# Designing a minibinder for a hemerythrin-like domain

The target is a hemerythrin-like domain-containing protein from Magnetovibrio blakemorei. The site is a mostly helical surface where aromatic and aliphatic side chains lie among charged ones.

Target sequence: MKVGHKVIDYDHQMLFNIANDLHHTVNAQGPDAIGKSLERLVQYIETHFAREEDLFSNTDYPNAEKHKKNHRDIENLVHDFSAAFASDPQSVDMEKLLGFLKEWLVKHIGQLDKGYIPYVIKAEKKLTYGHG

Starting binder, 76 residues: MPGLSKEEKLALLFQKRKDIKERFGRMKKIPEYFLDNAGDDEDARKMYKDFIEYIDSAYDKAMKHVNEEIREVEAQ

Predicted starting complex, target first:
Amino acid sequence: MKVGHKVIDYDHQMLFNIANDLHHTVNAQGPDAIGKSLERLVQYIETHFAREEDLFSNTDYPNAEKHKKNHRDIENLVHDFSAAFASDPQSVDMEKLLGFLKEWLVKHIGQLDKGYIPYVIKAEKKLTYGHG
Amino acid sequence: MPGLSKEEKLALLFQKRKDIKERFGRMKKIPEYFLDNAGDDEDARKMYKDFIEYIDSAYDKAMKHVNEEIREVEAQ
Repeated sequence: MKVGHKVIDYDHQMLFNIANDLHHTVNAQGPDAIGKSLERLVQYIETHFAREEDLFSNTDYPNAEKHKKNHRDIENLVHDFSAAFASDPQSVDMEKLLGFLKEWLVKHIGQLDKGYIPYVIKAEKKLTYGHG
Repeated sequence: MPGLSKEEKLALLFQKRKDIKERFGRMKKIPEYFLDNAGDDEDARKMYKDFIEYIDSAYDKAMKHVNEEIREVEAQ
């Protein structure tokens, strides 16, 4: 699943790799290891979203605010699940959570992330072309 | 903490219960939004419905547990 930006495409691949890795090992590890892996996933999600927002905030991308809101909503969701897991690991069905996150990521990339890329490319061309 | 009264323990549990209600309410908003906007994508609709059902089940279990904790403190 590619949007045509090298750094962002790498982030997406790493997010899928981290989520798949956790998904495949959830039944083989204890709660402490699962909790640490979930925290790493949350931190990577936040870092990735910050990179996307840095890219599109200096462009004419019309859906920037809606896109940021989508990022905040998913961050709040994963924070709430991480907190629930820390409080009571048995209360969190990791297979359901990770399945949802992977499906969400596919849809988000295809529907929103691809939408801002043309605006980022356009802004980069203006900088390069304008200098000659 | 040594010295917590029955009333202080109950106040903490009541806050915990309130936090559970608010947290699970927030957790449902995203999959509910995606379900409302899924259109004819039957596989996505099923996945979002299944995730919402899971969240509802997890909420019921969390509420059952905290209400049990409250009853135990009240019985002391």

Every structure and outcome here comes from a computational prediction, with no laboratory measurement behind it. Mutations are always in the binder, and each variant is built on and compared with the current lead, initially the starting design.

## Helix 2 and the target's Phe81

What does F51P do in the binder's helix 2? It ranks worse. In the current lead, Phe51 rests against the target's Phe81, Lys96, Leu97 and Phe100, whereas the variant cannot be placed reliably. Proline removes the aromatic ring and lacks the backbone NH that a helix uses, and either could explain this.

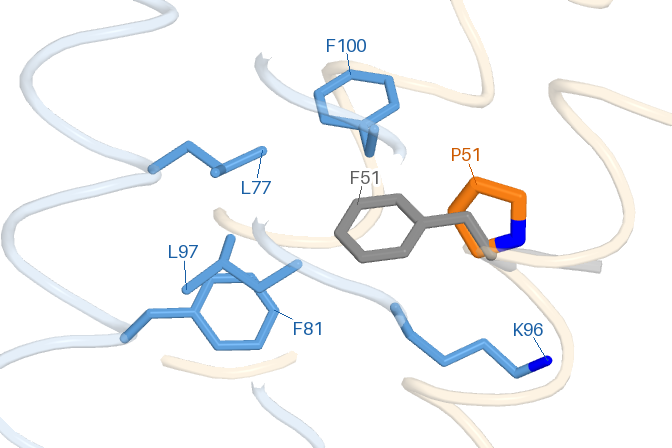
F51P laid onto the earlier pose near Phe81, Leu97 and Phe100, with the old side chain gray, the new one orange and target residues blue. Each close-up shows one of several predicted models, with close polar atoms joined by dashes; some don't hold up in repeat predictions, and the text doesn't count them.

How do P31D and Y54T fare together? The variant scores below the current lead, and its placement is uncertain. Pro31 originally touches the target's Phe100, while Tyr54 lies against Phe81, Asp93 and Lys96 and hydrogen-bonds to Asp93's backbone. A charge beside Phe100 or threonine's short reach could be responsible.

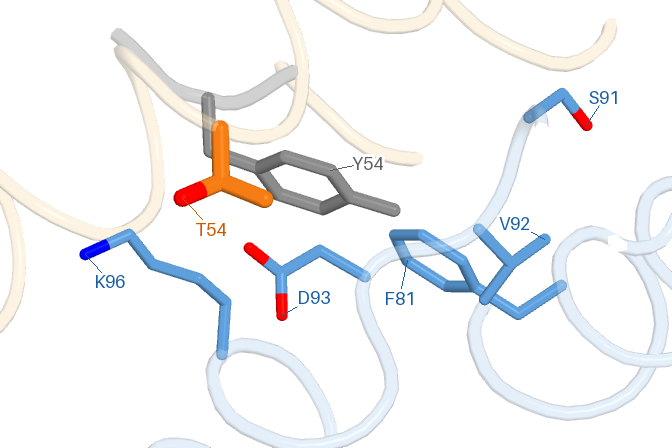
Y54T laid onto the earlier pose, near the target's Phe81, Asp93 and Lys96.

What about F51I? This mutation is predicted to be harmful, and no dependable binding arrangement emerges. Isoleucine is hydrophobic too, so the target's patch around Phe81 and Phe100 probably needs the shape and reach of a ring.

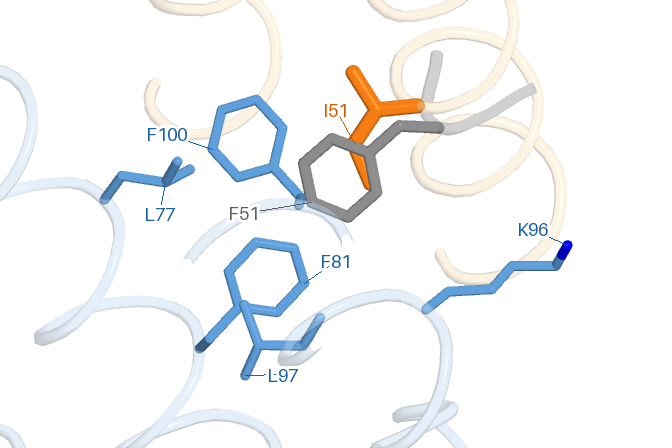
F51I with the target's Phe81, Leu97 and Phe100.

## Helix 1 and the target's Asp80

What follows from M27A with E53K? The pair ranks worse, leaving the binder's position unresolved. In the current lead, Met27 on helix 1 meets the target's Asp80 and Phe81, while Glu53 has no lasting contact. Lost bulk at 27 is a plausible cause, though the charge reversal at 53 may contribute.

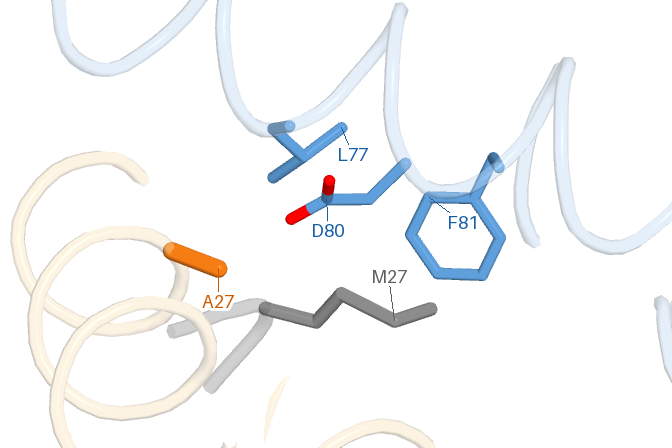
M27A with the target's Leu77, Asp80 and Phe81.

And M27I? It scores far above the starting design and becomes the current lead. Ile27 touches the target's Leu77 and Asp80, where methionine touches Asp80 and Phe81. The salt bridge to Asp80 passes from the binder's Arg26 to Arg23, and Phe34 and Ala44 gain contacts with the target's Asn70 and Glu103, respectively. A compact, less flexible hydrophobic side chain may seat the helix better.

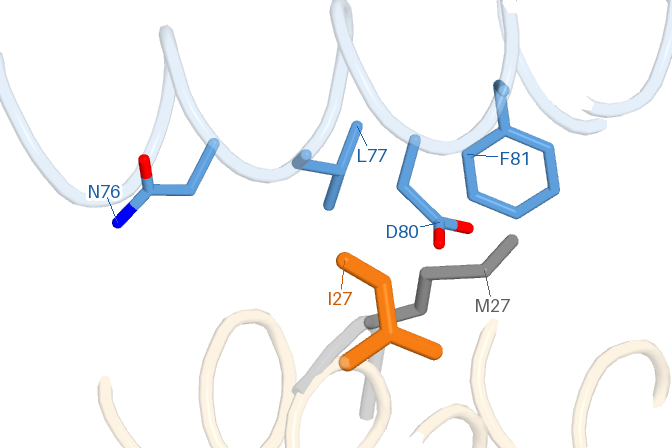
M27I with the target's Leu77, Asp80 and Phe81.

## Helix 2 and the target's Glu103

How does A44T combined with F51L compare? It ranks far worse. Ala44 fits against the target's Glu103 and Lys107, but threonine only grazes Lys107 and Gln111. Leu51 keeps Phe81 and Phe100 while losing Leu77, Lys96 and Leu97, and the binder shifts. The thinner hydrophobic contact may matter, but neither mutation is isolated.

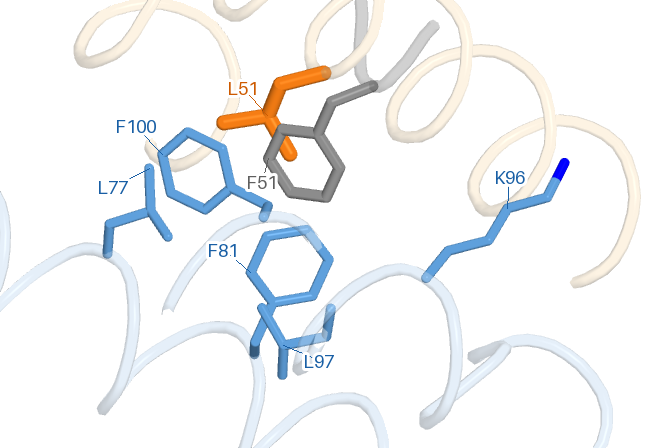
F51L with the target's Leu77, Phe81, Leu97 and Phe100.

What does A44H do alone? The variant scores far below the current lead. His44 retains alanine's contacts and adds a hydrogen bond to the target's Glu103, while the binder's Tyr48 loses Glu103 and Phe34 loses Asn70. The contacts do not clearly explain so large a drop, though this position may simply have little room.

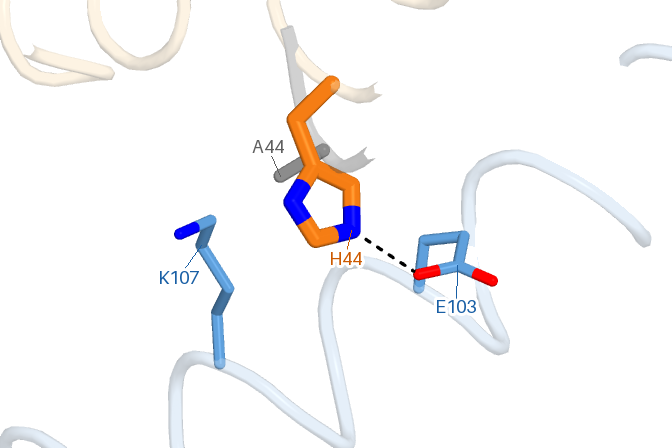
A44H with the target's Glu103 and Lys107.

## The edges of the site

What happens with R23I and K61I? Together they rank better, and both pass into the current lead. Ile23 still touches the target's Asp80, and Arg26 takes back the salt bridge. Ile61 meets the target's Ser91, where lysine has no regular partner, and Phe24 gains Ala84. Closer nonpolar contact along this edge may help, but the credit cannot be divided.

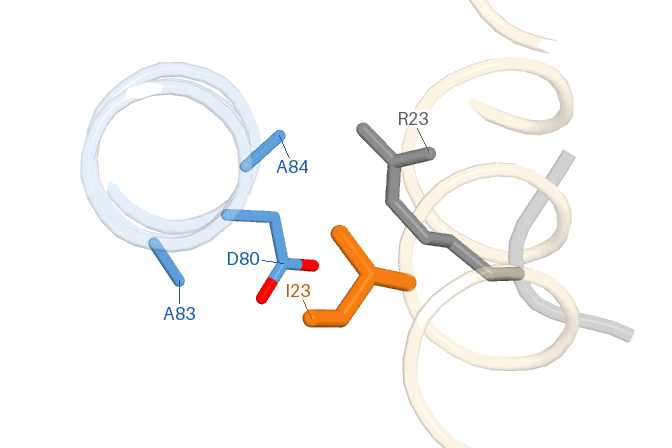
R23I with the target's Asp80, Ala83 and Ala84.

How does I23R fare alongside A62M? It ranks far worse, with no trustworthy placement. In the current lead, Ile23 touches the target's Asp80 and Ala62 only brushes Asp88 and Ser91. Earlier leads dock with Arg23, so crowding by Met62 is a reasonable suspect, though unproven.

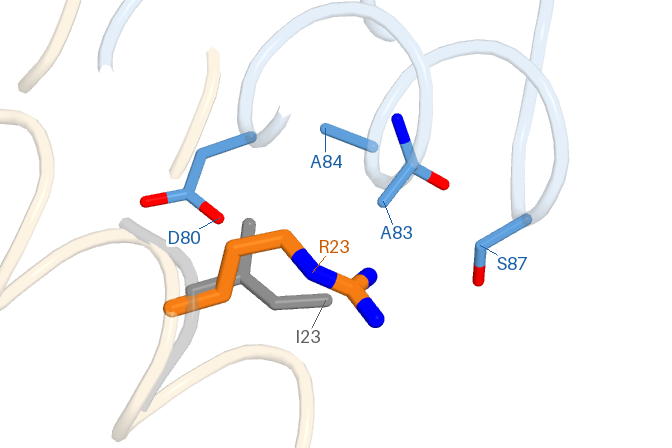
I23R laid onto the earlier pose, near the target's Asp80, Ala83 and Ala84.

What comes of F34W with A58S? This variant scores above the current lead and replaces it. Phe34 contacts the target's Asn70, Asp73, Ile74 and Trp104, whereas the larger tryptophan spans Asp73, Leu77, Phe100 and Trp104, a more hydrophobic set. Ser58 turns alanine's faint contact with the target's Ser91 into a hydrogen bond to its backbone. Either mutation could supply the gain.

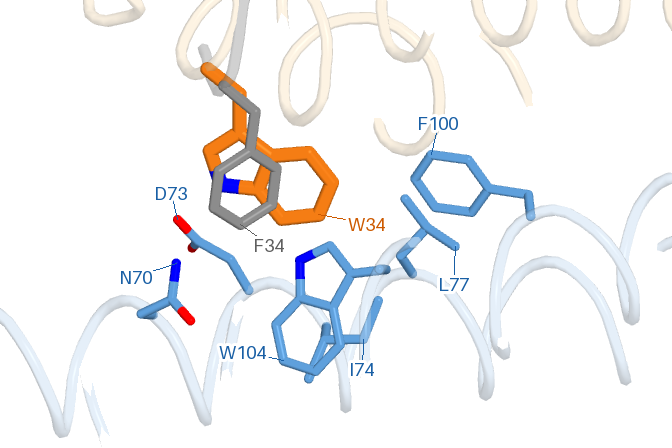
F34W with the target's Asp73, Leu77, Phe100 and Trp104.

## The binder's aromatic positions

What is the effect of W34N plus Y54L? The pair is predicted to be very harmful. Small, polar Asn34 holds none of tryptophan's contacts. Leu54 still reaches the target's Lys96 and Leu97 but loses Phe81 and Asp93, including the backbone hydrogen bond, which needs a donor such as tyrosine's hydroxyl. Both losses plausibly contribute.

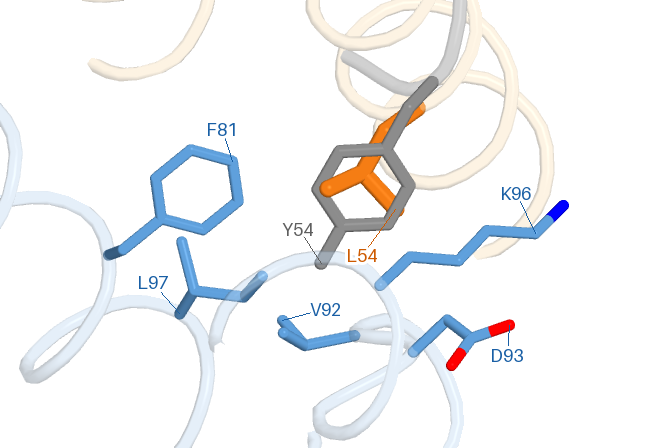
Y54L with the target's Phe81, Asp93, Lys96 and Leu97.

How about Y48D? It is predicted to be harmless, ranking about level, and is not carried forward. In the current lead, Tyr48 only skims the target's Phe100 and Lys107, and aspartate makes no persistent contact. Although Trp34 also loses Asp73, this ring apparently contributes little.

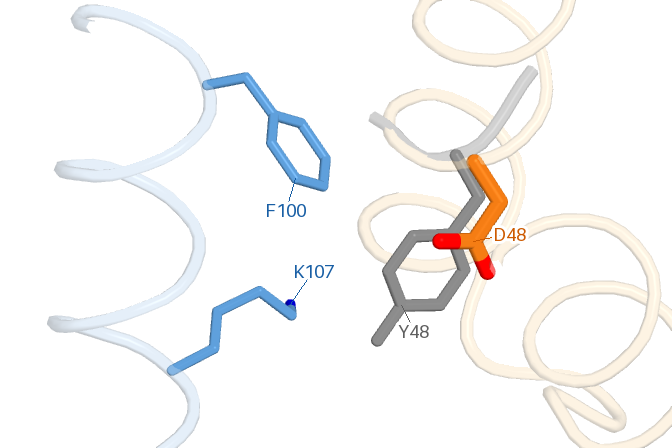
Y48D with the target's Phe100 and Lys107.

Where does F51I with A62G land? It scores below the current lead. Phe51 bridges the target's Leu77, Phe81, Leu97 and Phe100, while isoleucine reaches only Phe100. Gly62, like alanine, hardly meets Asp88 and Ser91. The earlier result for F51I alone points to position 51, although glycine may also loosen the helix.

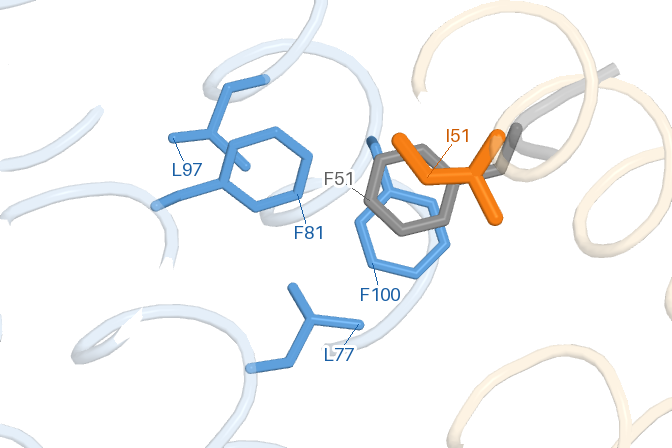
F51I with the target's Leu77, Phe81, Leu97 and Phe100.

What does F51Y do? It ranks worse. Tyr51 touches the target's Phe100 and hydrogen-bonds to its backbone, but gives up Leu77, Phe81 and Leu97. The hydroxyl seems to draw the ring away from the hydrophobic patch, and the new bond does not compensate.

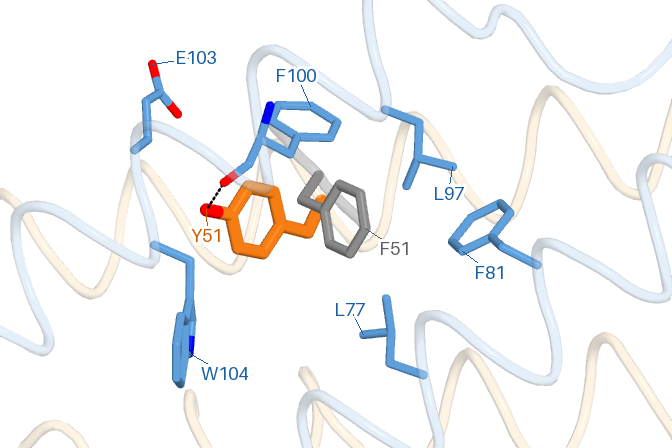
F51Y with the target's Leu77, Phe81, Leu97 and Phe100.

What if I27M and W34F restore the starting residues there? The variant scores below the current lead. Met27 adds the target's Leu77 to the Asp80 and Phe81 that isoleucine now touches. Phe34 swaps Leu77, Phe100 and Trp104 for Asn70 and Ile74, keeping Asp73. Ser58 remains, so the drop supports Ile27, Trp34 or both, and the extra contact at 27 offers no rescue.

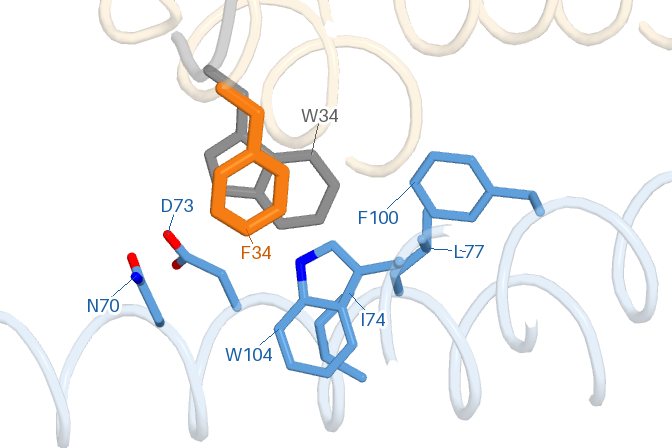
W34F with the target's Asn70, Ile74, Leu77, Phe100 and Trp104.

## The polar rim and helix 1

How do D41R and H65Q perform? They are predicted to be harmful together. The binder's loop residue Asp41 forms a salt bridge with the target's Lys107 and a hydrogen bond with Gln111. Arginine, charged like Lys107, loses both, although the binder's Asp43 picks up the bridge. At the opposite end, Gln65 loses histidine's hydrogen bond to the target's Asp88. Either end could account for the decline.

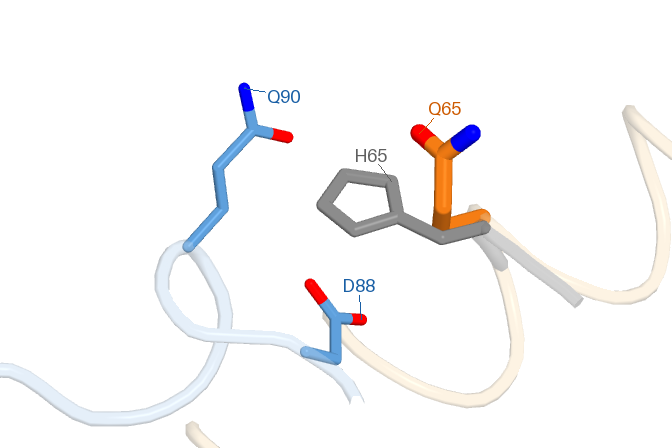
H65Q with the target's Asp88 and Gln90.

What about R26Q with S58P? The combination ranks far worse. Neutral Gln26 scarcely reaches the target's Asp80, so arginine's salt bridge disappears. Pro58 touches the target's Val92 but loses the hydrogen bond to Ser91, and may also distort helix 2.

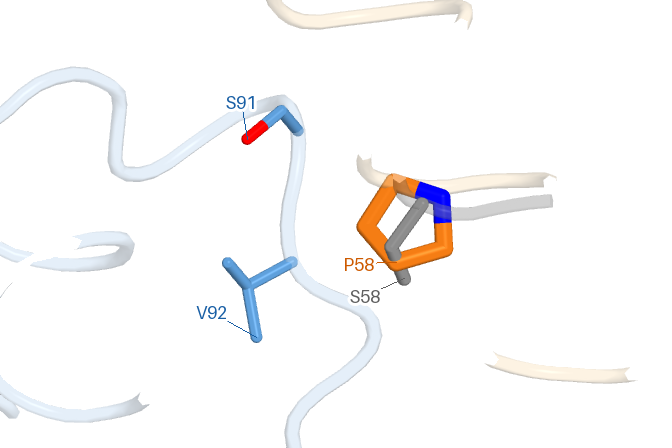
S58P with the target's Ser91 and Val92.

How does R26W paired with A62L rank? It scores far below the current lead, and the model cannot settle on a placement. Tryptophan has no charge to pair with the target's Asp80, and leucine adds bulk near Asp88 and Ser91. The resemblance to the A62M variant suggests limited space at 62, but neither case isolates it.

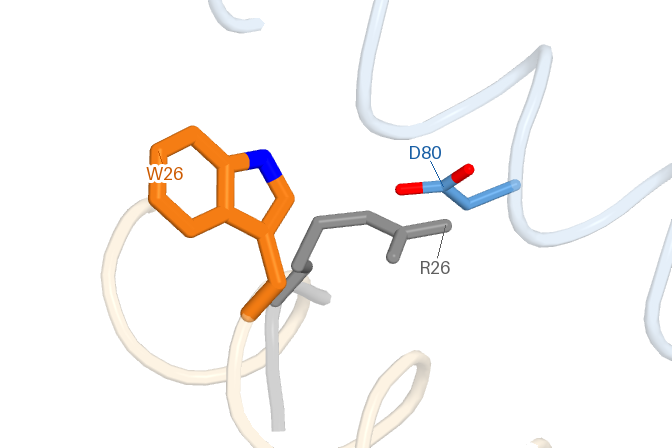
R26W laid onto the earlier pose, near the target's Asp80.

What results from I27Y and W34L? The variant ranks far worse. Tyr27 keeps the target's Asp80 and Phe81, adding Leu77 and a backbone hydrogen bond to Asp80, but the binder's Phe51 and Tyr54 both lose Phe81. Leu34 retains only a glancing contact with the target's Asp73. Tyrosine may crowd its neighbors while leucine leaves tryptophan's patch uncovered.

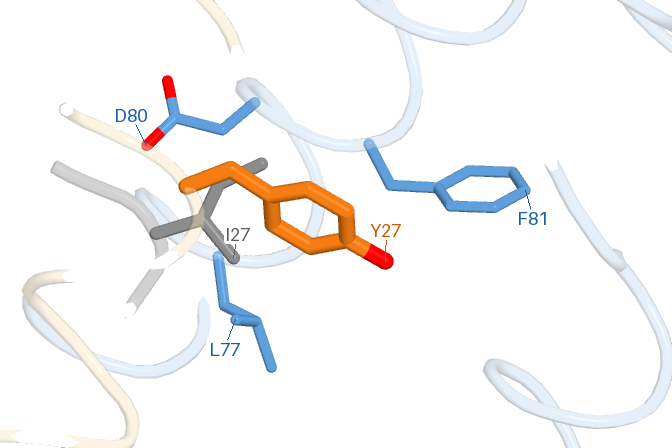
I27Y with the target's Leu77, Asp80 and Phe81.

## What the target wants

The best design carries R23I, M27I, F34W, A58S and K61I. It ranks far better than the start, and its interface is predicted with confidence.

Final sequence: MPGLSKEEKLALLFQKRKDIKEIFGRIKKIPEYWLDNAGDDEDARKMYKDFIEYIDSSYDIAMKHVNEEIREVEAQ

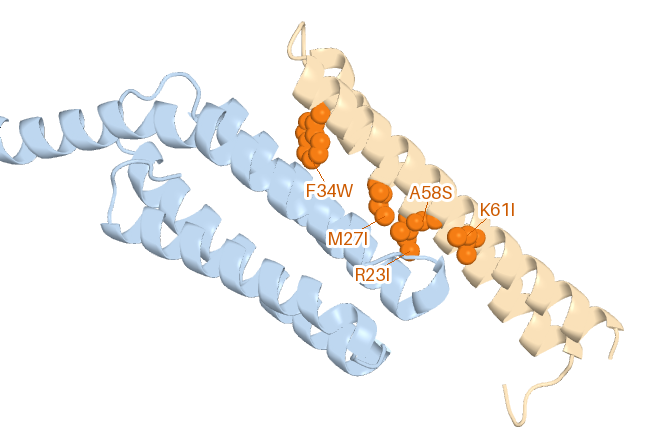
The final complex, with the target pale blue, the binder pale orange and side chains that differ from the start as orange spheres.

The predictions favor close hydrophobic coverage of the target's Leu77, Phe81, Leu97, Phe100 and Trp104. The best-supported binder choices are phenylalanine at 51 and compact isoleucine at 27, both backed by single mutations. Paired mutations support a broad tryptophan at 34, a tyrosine at 54 that can reach the backbone of the target's Asp93, and isoleucines at 23 and 61.

Around that core, the predictions favor matched polar partners, again on evidence from pairs. The binder's Arg26 meets the target's Asp80, Asp41 meets Lys107 and Gln111, Ser58 meets the backbone of Ser91, and His65 meets Asp88. Position 48 tolerates losing its ring.

The predictions argue against enlarging the binder's Ala44, and probably Ala62, and against proline at 51 or 58. They also discourage giving up hydrophobic fit for a hydrogen bond, since a new bond does not by itself make a variant rank better here.